Side-chain changes in a minibinder against bacterial ribosomal protein uL24

The binder covers a surface of uL24, a protein of the bacterial large ribosomal subunit, that is made mostly of strands and loops, with hydrophobic side chains lying among lysines, arginines and glutamates. The binder itself is helical and 91 residues long.

Target: MKVKIRKGDRVIVISGKDKGKTGEVIRVIPEKGRVVVHGVNLRIKHQAQTQSRGRTIPAAKVEFEAPIHISNVMLVDPKDGKGTRVRIQRKDGKVIRISARTGTPIDK

Starting binder: MEKAMEESRRYLKEAYYGFSVEALRKLAELVQKVADEAEEYEFEDYELFLDFATLLVEIIEEFGDSSPEETAELLELMKEILKRAKEELAQ

Co-folded model of the target and the binder:
């Protein structure tokens, strides 16, 4: 049973150009199976400098984190800082995620 | 103009990172206001804002979640405002 990644989770990238980077999940897009992670998959959209009516219009640009697929990340074990699979544990009707490797709670 | 761009960046973050339709409405209102007040801005600043706002709309449309009907309508509204404003400016 797959454990959902939540906003605020710390994850490590396990494949692709950002492999090895860690960051906090700032947005989850569950219907597409994607997340936005701070500092990961950074993109720049830009409009190059142009000329208009004999004047120079400065370049416009916006930097942002683009979504990445959840298969490219793992949750980070807070004890050792490494990626880990998680187990579900129910406590007082509440779902608790714990590191399968160390038994450390992922949730506070 | 600098304030308008700063507000637009804030609304982008709220709309894109937070899934806020309200922030998207505020962005649309700001885009419309700037376009309505075009004569109050220096030409270079005004055109820079139009380019900047176009980039914001493209980010939200391409990478955001535009499946809610109101979100899609607001994005289309801003695209029409920006298209018309740029056409008028080019003349």
């Amino acid at each position: 049973m797959k454990v959902k990644i939540r906003k605020g989770d710390r994850v490590i990238v396990i494949s692709g150009k950002d492999k090895g980077k860690t960051g906090e999940v700032i947005r989850v897009i569950p219907e597409k199976g994607r997340v936005v992670v701070h500092g990961v998959n950074l993109r720049i959209k830009h409009q190059a400098q142009t000329q208009s009516r004999g004047r120079t219009i400065p370049a416009a640009k916006v930097e942002f984190e683009a979504p990445i697929h959840i298969s490219n990340v793992m949750l980070v074990d807070p004890k050792d800082g490494k990626g880990t699979r998680v187990r579900i544990q129910r406590k007082d009707g509440k779902v608790i995620r714990i590191s399968a490797r160390t038994g450390t709670p992922i949730d506070k | 103009m600098e304030k308008a761009m700063e507000e637009s960046r804030r609304y982008l973050k709220e709309a894109y990172y937070g899934f806020s339709v309200e922030a998207l409405r505020k962005l649309a209102e700001l885009v419309q206001k700037v376009a309505d007040e075009a004569e109050e801005y220096e030409f270079e600043d005004y055109e820079l804002f139009l380019d900047f706002a176009t980039l914001l709309v493209e980010i939200i449309e391409e990478f955001g979640d535009s499946s809610p009907e109101e979100t899609a309508e607001l994005l289309e509204l801003m695209k029409e405002i920006l298209k018309r404003a740029k056409e008028e400016l080019a003349q």

All structures and outcomes here are computed predictions, and real binding may differ. Each candidate is compared with the parent sequence, meaning the best design up to that point, and its changes are carried forward only where I say so. Residues belong to the binder unless marked as the target's.

1. L48F is predicted to reduce binding sharply. In the parent sequence, L48 on helix 3 rests against target P58 and A60. With phenylalanine the binder cannot be placed reliably, which suggests that the ring is too bulky for this spot.

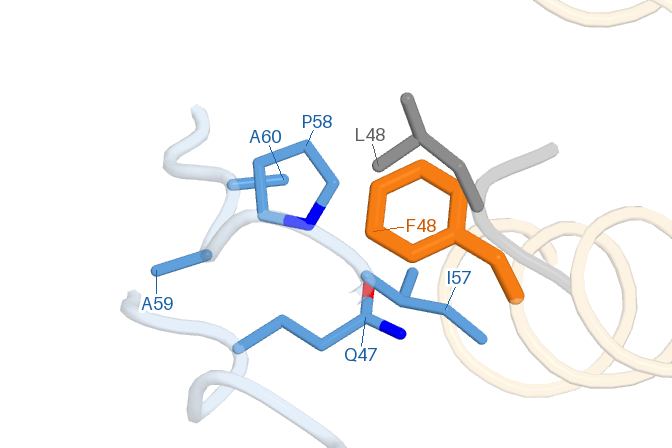
L48F near target P58 and A60, with the old side chain gray, the new one orange and target residues blue. The close-ups each come from a single predicted structure, whose polar contacts are dashed; some don't hold up in repeat predictions, and the text doesn't count them.

2. With L55I in place, predicted binding stays about the same. L55 sits mid-helix 3 against target K45, H46, A60, K61 and V62. Isoleucine trades target K61 for Q47, while L48 loses target P58. A similarly sized hydrophobic residue apparently does much the same job.

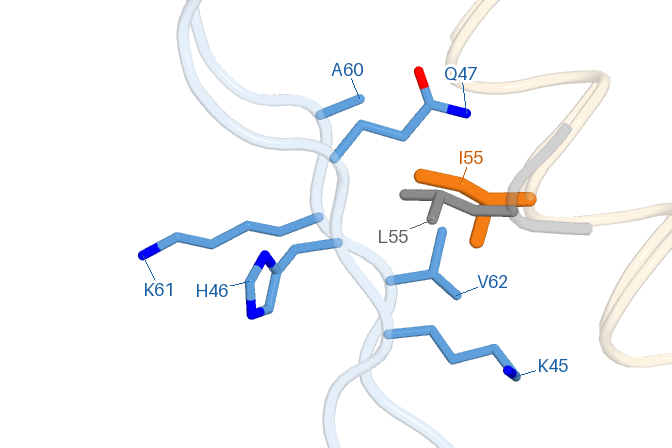
L55I among target K45, H46, Q47, A60, K61 and V62.

3. Binding-wise, Y16F+L55A is expected to be badly impaired. Y16 on helix 1 loses the hydroxyl that can bond to the backbone of target E65, and alanine removes most of a broadly contacting leucine. No dependable complex emerges, and this candidate cannot divide the blame between the changes.

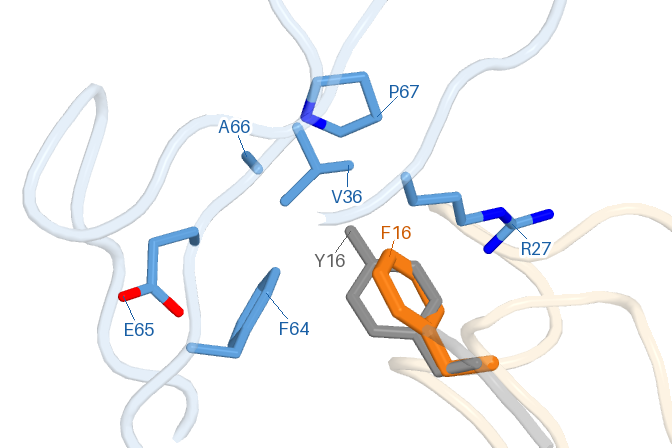
Y16F, overlaid on the earlier design's pose, near target R27, F64 and E65.

4. Following Y17F, the target is predicted to be bound less well. Y17 on helix 1 lies against target I26 and hydrogen bonds to target E65. Phenylalanine cannot make that bond, a plausible cause, although the candidate's placement is too uncertain to show its contacts.

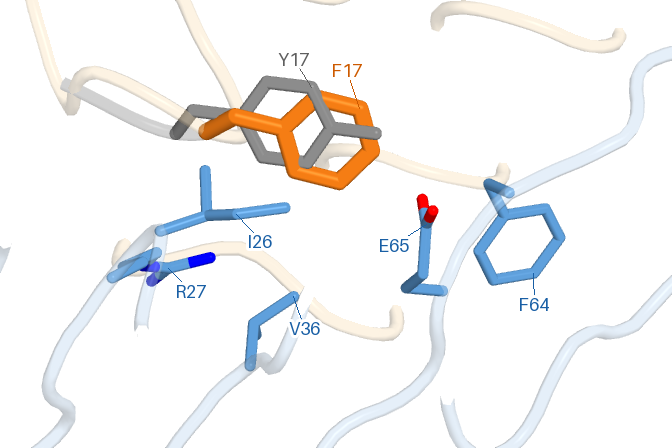
Y17F beside target I26, V36 and E65.

5. L12F+F19G greatly improves nothing by itself until tested, so it is not part of this candidate, which carries only Q91E and does essentially nothing to predicted binding. This terminal residue hydrogen bonds to target R53 through its backbone, and glutamate keeps that bond. The added negative charge brings no evident benefit, even beside an arginine.

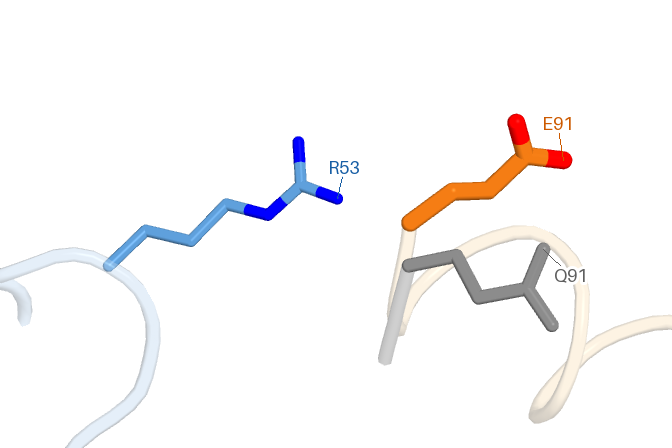
Q91E beside target R53.

6. With L12F+F19G in place, modelled binding is much stronger, and this becomes the parent sequence. Position 12 on helix 1 only grazes target V62, before and after. In the loop, glycine gives up most of F19's contact with target R27. Y16 also stops leaning on that arginine, while Y17 gains packing against target E65 and a hydrogen bond to its backbone. A smaller, more flexible loop residue may let the tyrosines settle better, but neither change can be credited alone.

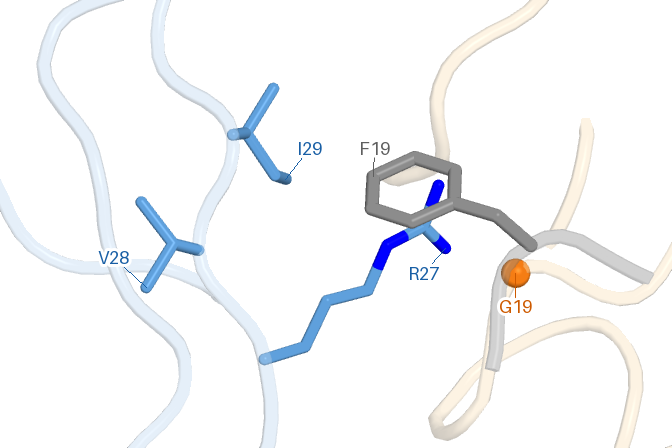
F19G near target R27, V28 and I29.

7. The I59M candidate is severely impaired in predicted binding. I59 on helix 3 nestles among target K45, V62 and F64, and with methionine the model finds no convincing arrangement. This site probably suits a compact, branched side chain better than a long, flexible one.

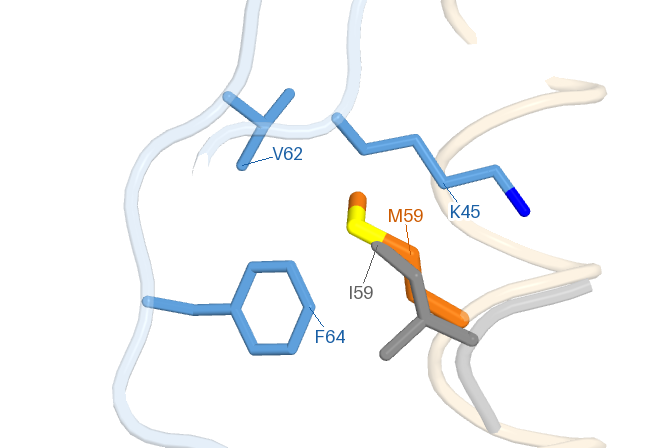
I59M among target K45, V62 and F64.

8. Following Y16F, the target is expected to be bound more weakly. The ring still meets target F64, and the backbone still bonds to target R27. The hydrogen bond to the backbone of target E65 disappears, however, along with Y17's packing against that residue. This points to the hydroxyl as an anchor.

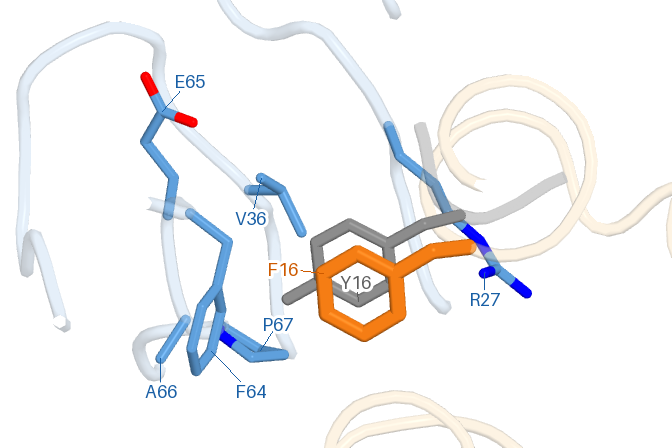
Y16F near target R27, F64 and E65.

9. T71V has essentially no effect on computed binding. Neither residue at this helix 4 position keeps in contact with the target. L55 picks up target Q47, without apparent benefit.

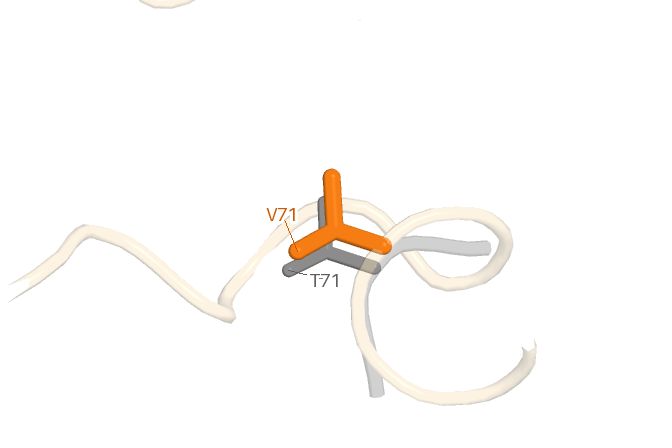
T71V, with no target residue close enough to draw.

10. With Y17F in the current parent sequence, predicted binding is weaker. Phenylalanine keeps the packing against target I26, V36 and E65 and adds target F64, but loses the hydrogen bonds to the side chain and backbone of target E65. Extra packing apparently cannot replace them.

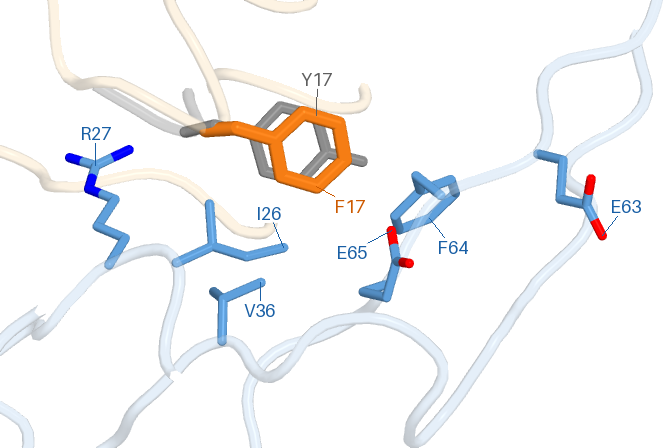
Y17F among target I26, V36, F64 and E65.

11. For A15Y+Y16K, modelled binding is heavily impaired. A15 on helix 1, which only brushes target R27, becomes bulky, while lysine removes the ring and hydroxyl that Y16 presents to target F64 and E65. The resulting complex is uncertain. Losing Y16 is a reasonable suspect given candidate 8, though A15Y may contribute.

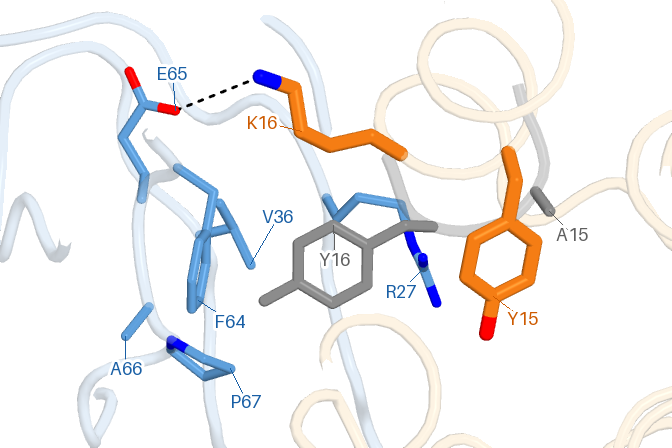
A15Y+Y16K near target R27, F64 and E65.

12. Following E47A, the target is predicted to be bound better, and the change joins the parent sequence. E47 on helix 3 hydrogen bonds to target S52 and touches target I57. Alanine keeps only the latter contact, and E44 loses its own contact with that isoleucine. These losses do not explain the gain. Perhaps holding a carboxylate beside a hydrophobic residue costs more than its hydrogen bond repays.

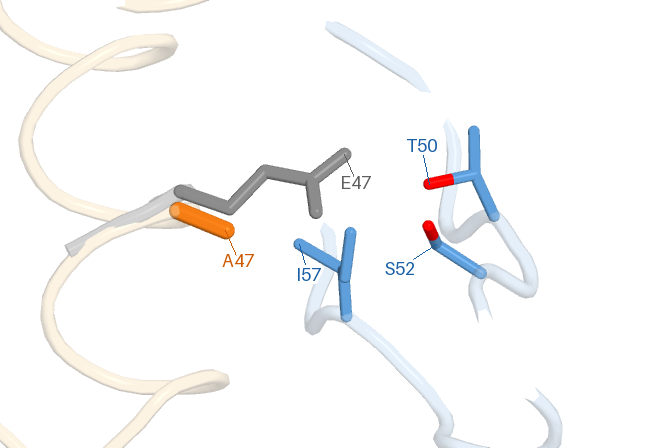
E47A near target T50, S52 and I57.

13. F12V cuts predicted binding drastically. Valine loses the ring's light touch on target V62, and the backbone of loop residue G64 no longer bonds to target K32. The effect is large for such modest contacts, so bulk at position 12 may also support the binder's own shape.

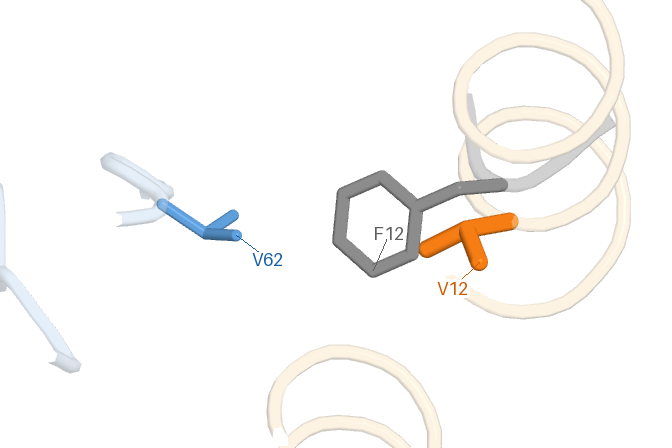
F12V beside target V62.

14. With L56Y in place, computed binding is stronger, and this change is carried forward too. Like leucine, the tyrosine on helix 3 contacts target V62. F12 now sits properly against that valine and F52 reaches target A60, while L48 loses target P58 and A60 and L55 loses target K61. The larger ring seems to concentrate the packing around target V62.

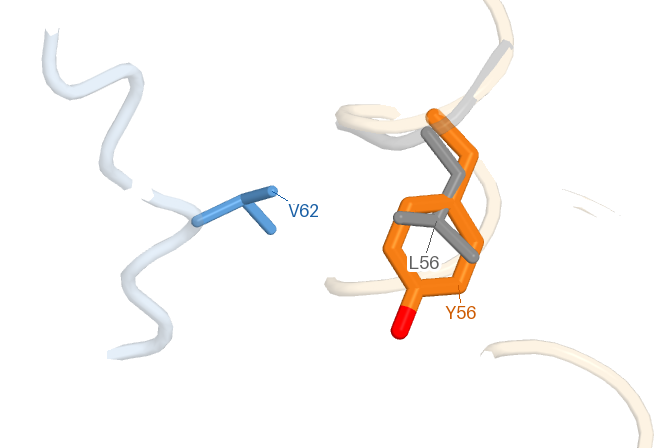
L56Y beside target V62.

15. Binding-wise, E58Y is predicted to be unchanged. E58 on helix 3 only skims target K45, and tyrosine makes no lasting contact. An aromatic ring presumably adds little where it has no surface to cover.

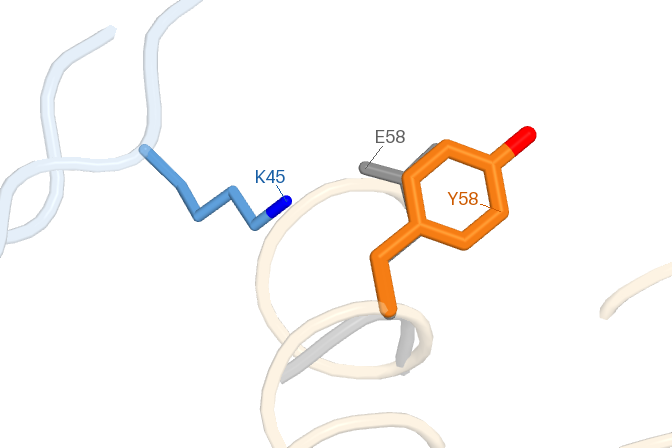
E58Y near target K45.

16. Following F52G+E62W, the target is expected to be bound far worse. Both changes are on helix 3. Glycine strips away the ring covering target A60 and V62, and tryptophan exchanges the salt bridge to target K45 for a glancing contact with target K32. E58 takes over the salt bridge, and L48 and L55 regain contacts, without rescuing the design. Either change could dominate the loss.

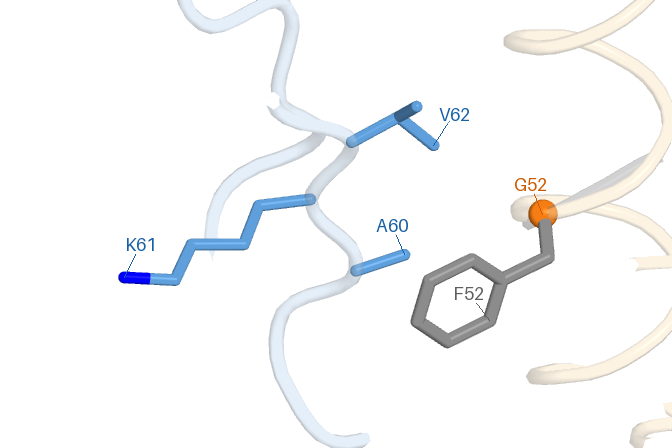
F52G beside target A60, K61 and V62.

17. A15M+F52D reduces predicted binding. M15 gains a backbone hydrogen bond to target R27, but D52 hardly reaches target A60 and K61 and loses target V62. D51 and D65 also lose their contacts with target Q47 and I29, respectively. Placing a charge on a hydrophobic patch is the likely problem, although it is not tested alone.

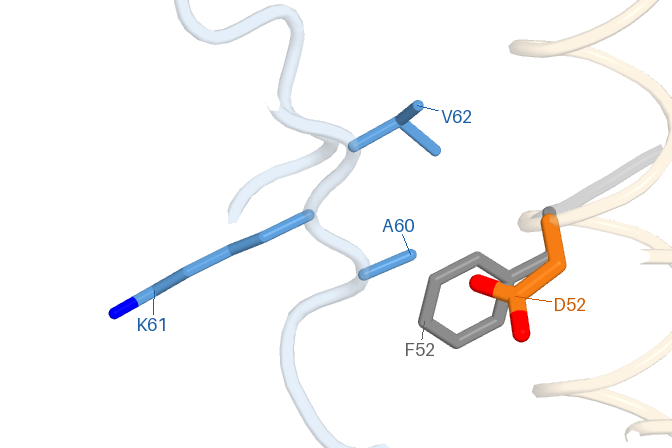
F52D beside target A60, K61 and V62.

18. With G64D in place, modelled binding is about the same. The loop swaps a backbone bond to target K32 for a salt bridge to target R27. D65 pairs with target R34 and escapes the like charge of target E31, but leaves target I29, and F12 loses its packing against target V62. Gains and losses appear to cancel.

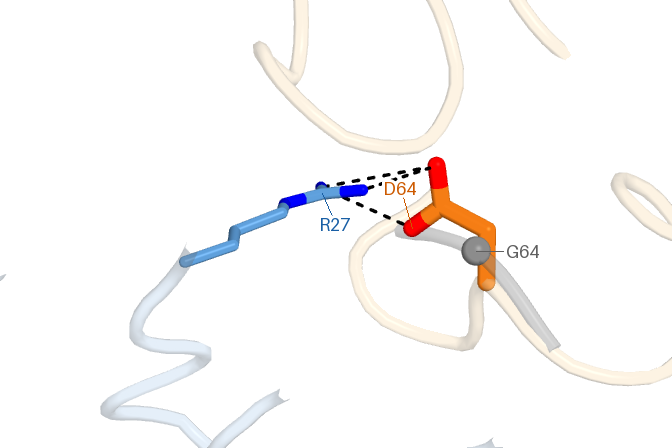
G64D beside target R27.

19. The L55P candidate is greatly impaired in predicted binding. Proline keeps target K45 and V62 and adds Q47, but loses target H46 and A60. Farther away, the backbone of L89 lets go of target R53. Proline lacks the amide hydrogen that a helix needs, so it probably also distorts helix 3.

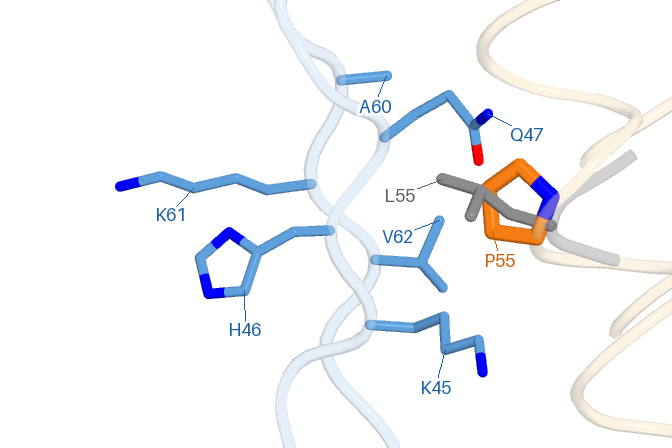
L55P among target K45, H46, Q47, A60 and V62.

The best design overall is candidate 14, which carries L12F+F19G+E47A+L56Y and is predicted to bind far better than the start, with a confidently modelled interface.

Final binder: MEKAMEESRRYFKEAYYGGSVEALRKLAELVQKVADEAEEYEFEDYALFLDFATLYVEIIEEFGDSSPEETAELLELMKEILKRAKEELAQ

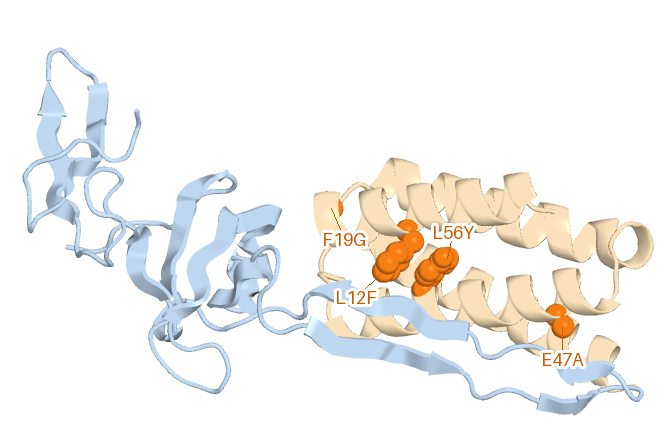
The final complex, with the target pale blue, the binder pale orange and the side chains that differ from the start as orange spheres.

For this target, the predictions favor hydrophobic cover over its A60, V62 and F64. That means aromatic residues at binder positions 12, 52 and 56, leucine or isoleucine at 55, and isoleucine at 59. They also favor tyrosines at 16 and 17, whose hydroxyls engage target E65, and alanine at 47. Glycine at 19 is supported only in combination with F12. Around this core, the final model keeps F43 and F63 against the target, with salt bridges from E44 to target R55 and from E62 to target K45, though none of these is tested alone.

The predictions argue against removing either hydroxyl at 16 and 17, and against valine at 12, phenylalanine at 48, proline at 55 or methionine at 59. Paired changes also caution against giving up the ring at 52. Adding charge or bulk at the margins, at 58, 64 or 91, brings no expected gain.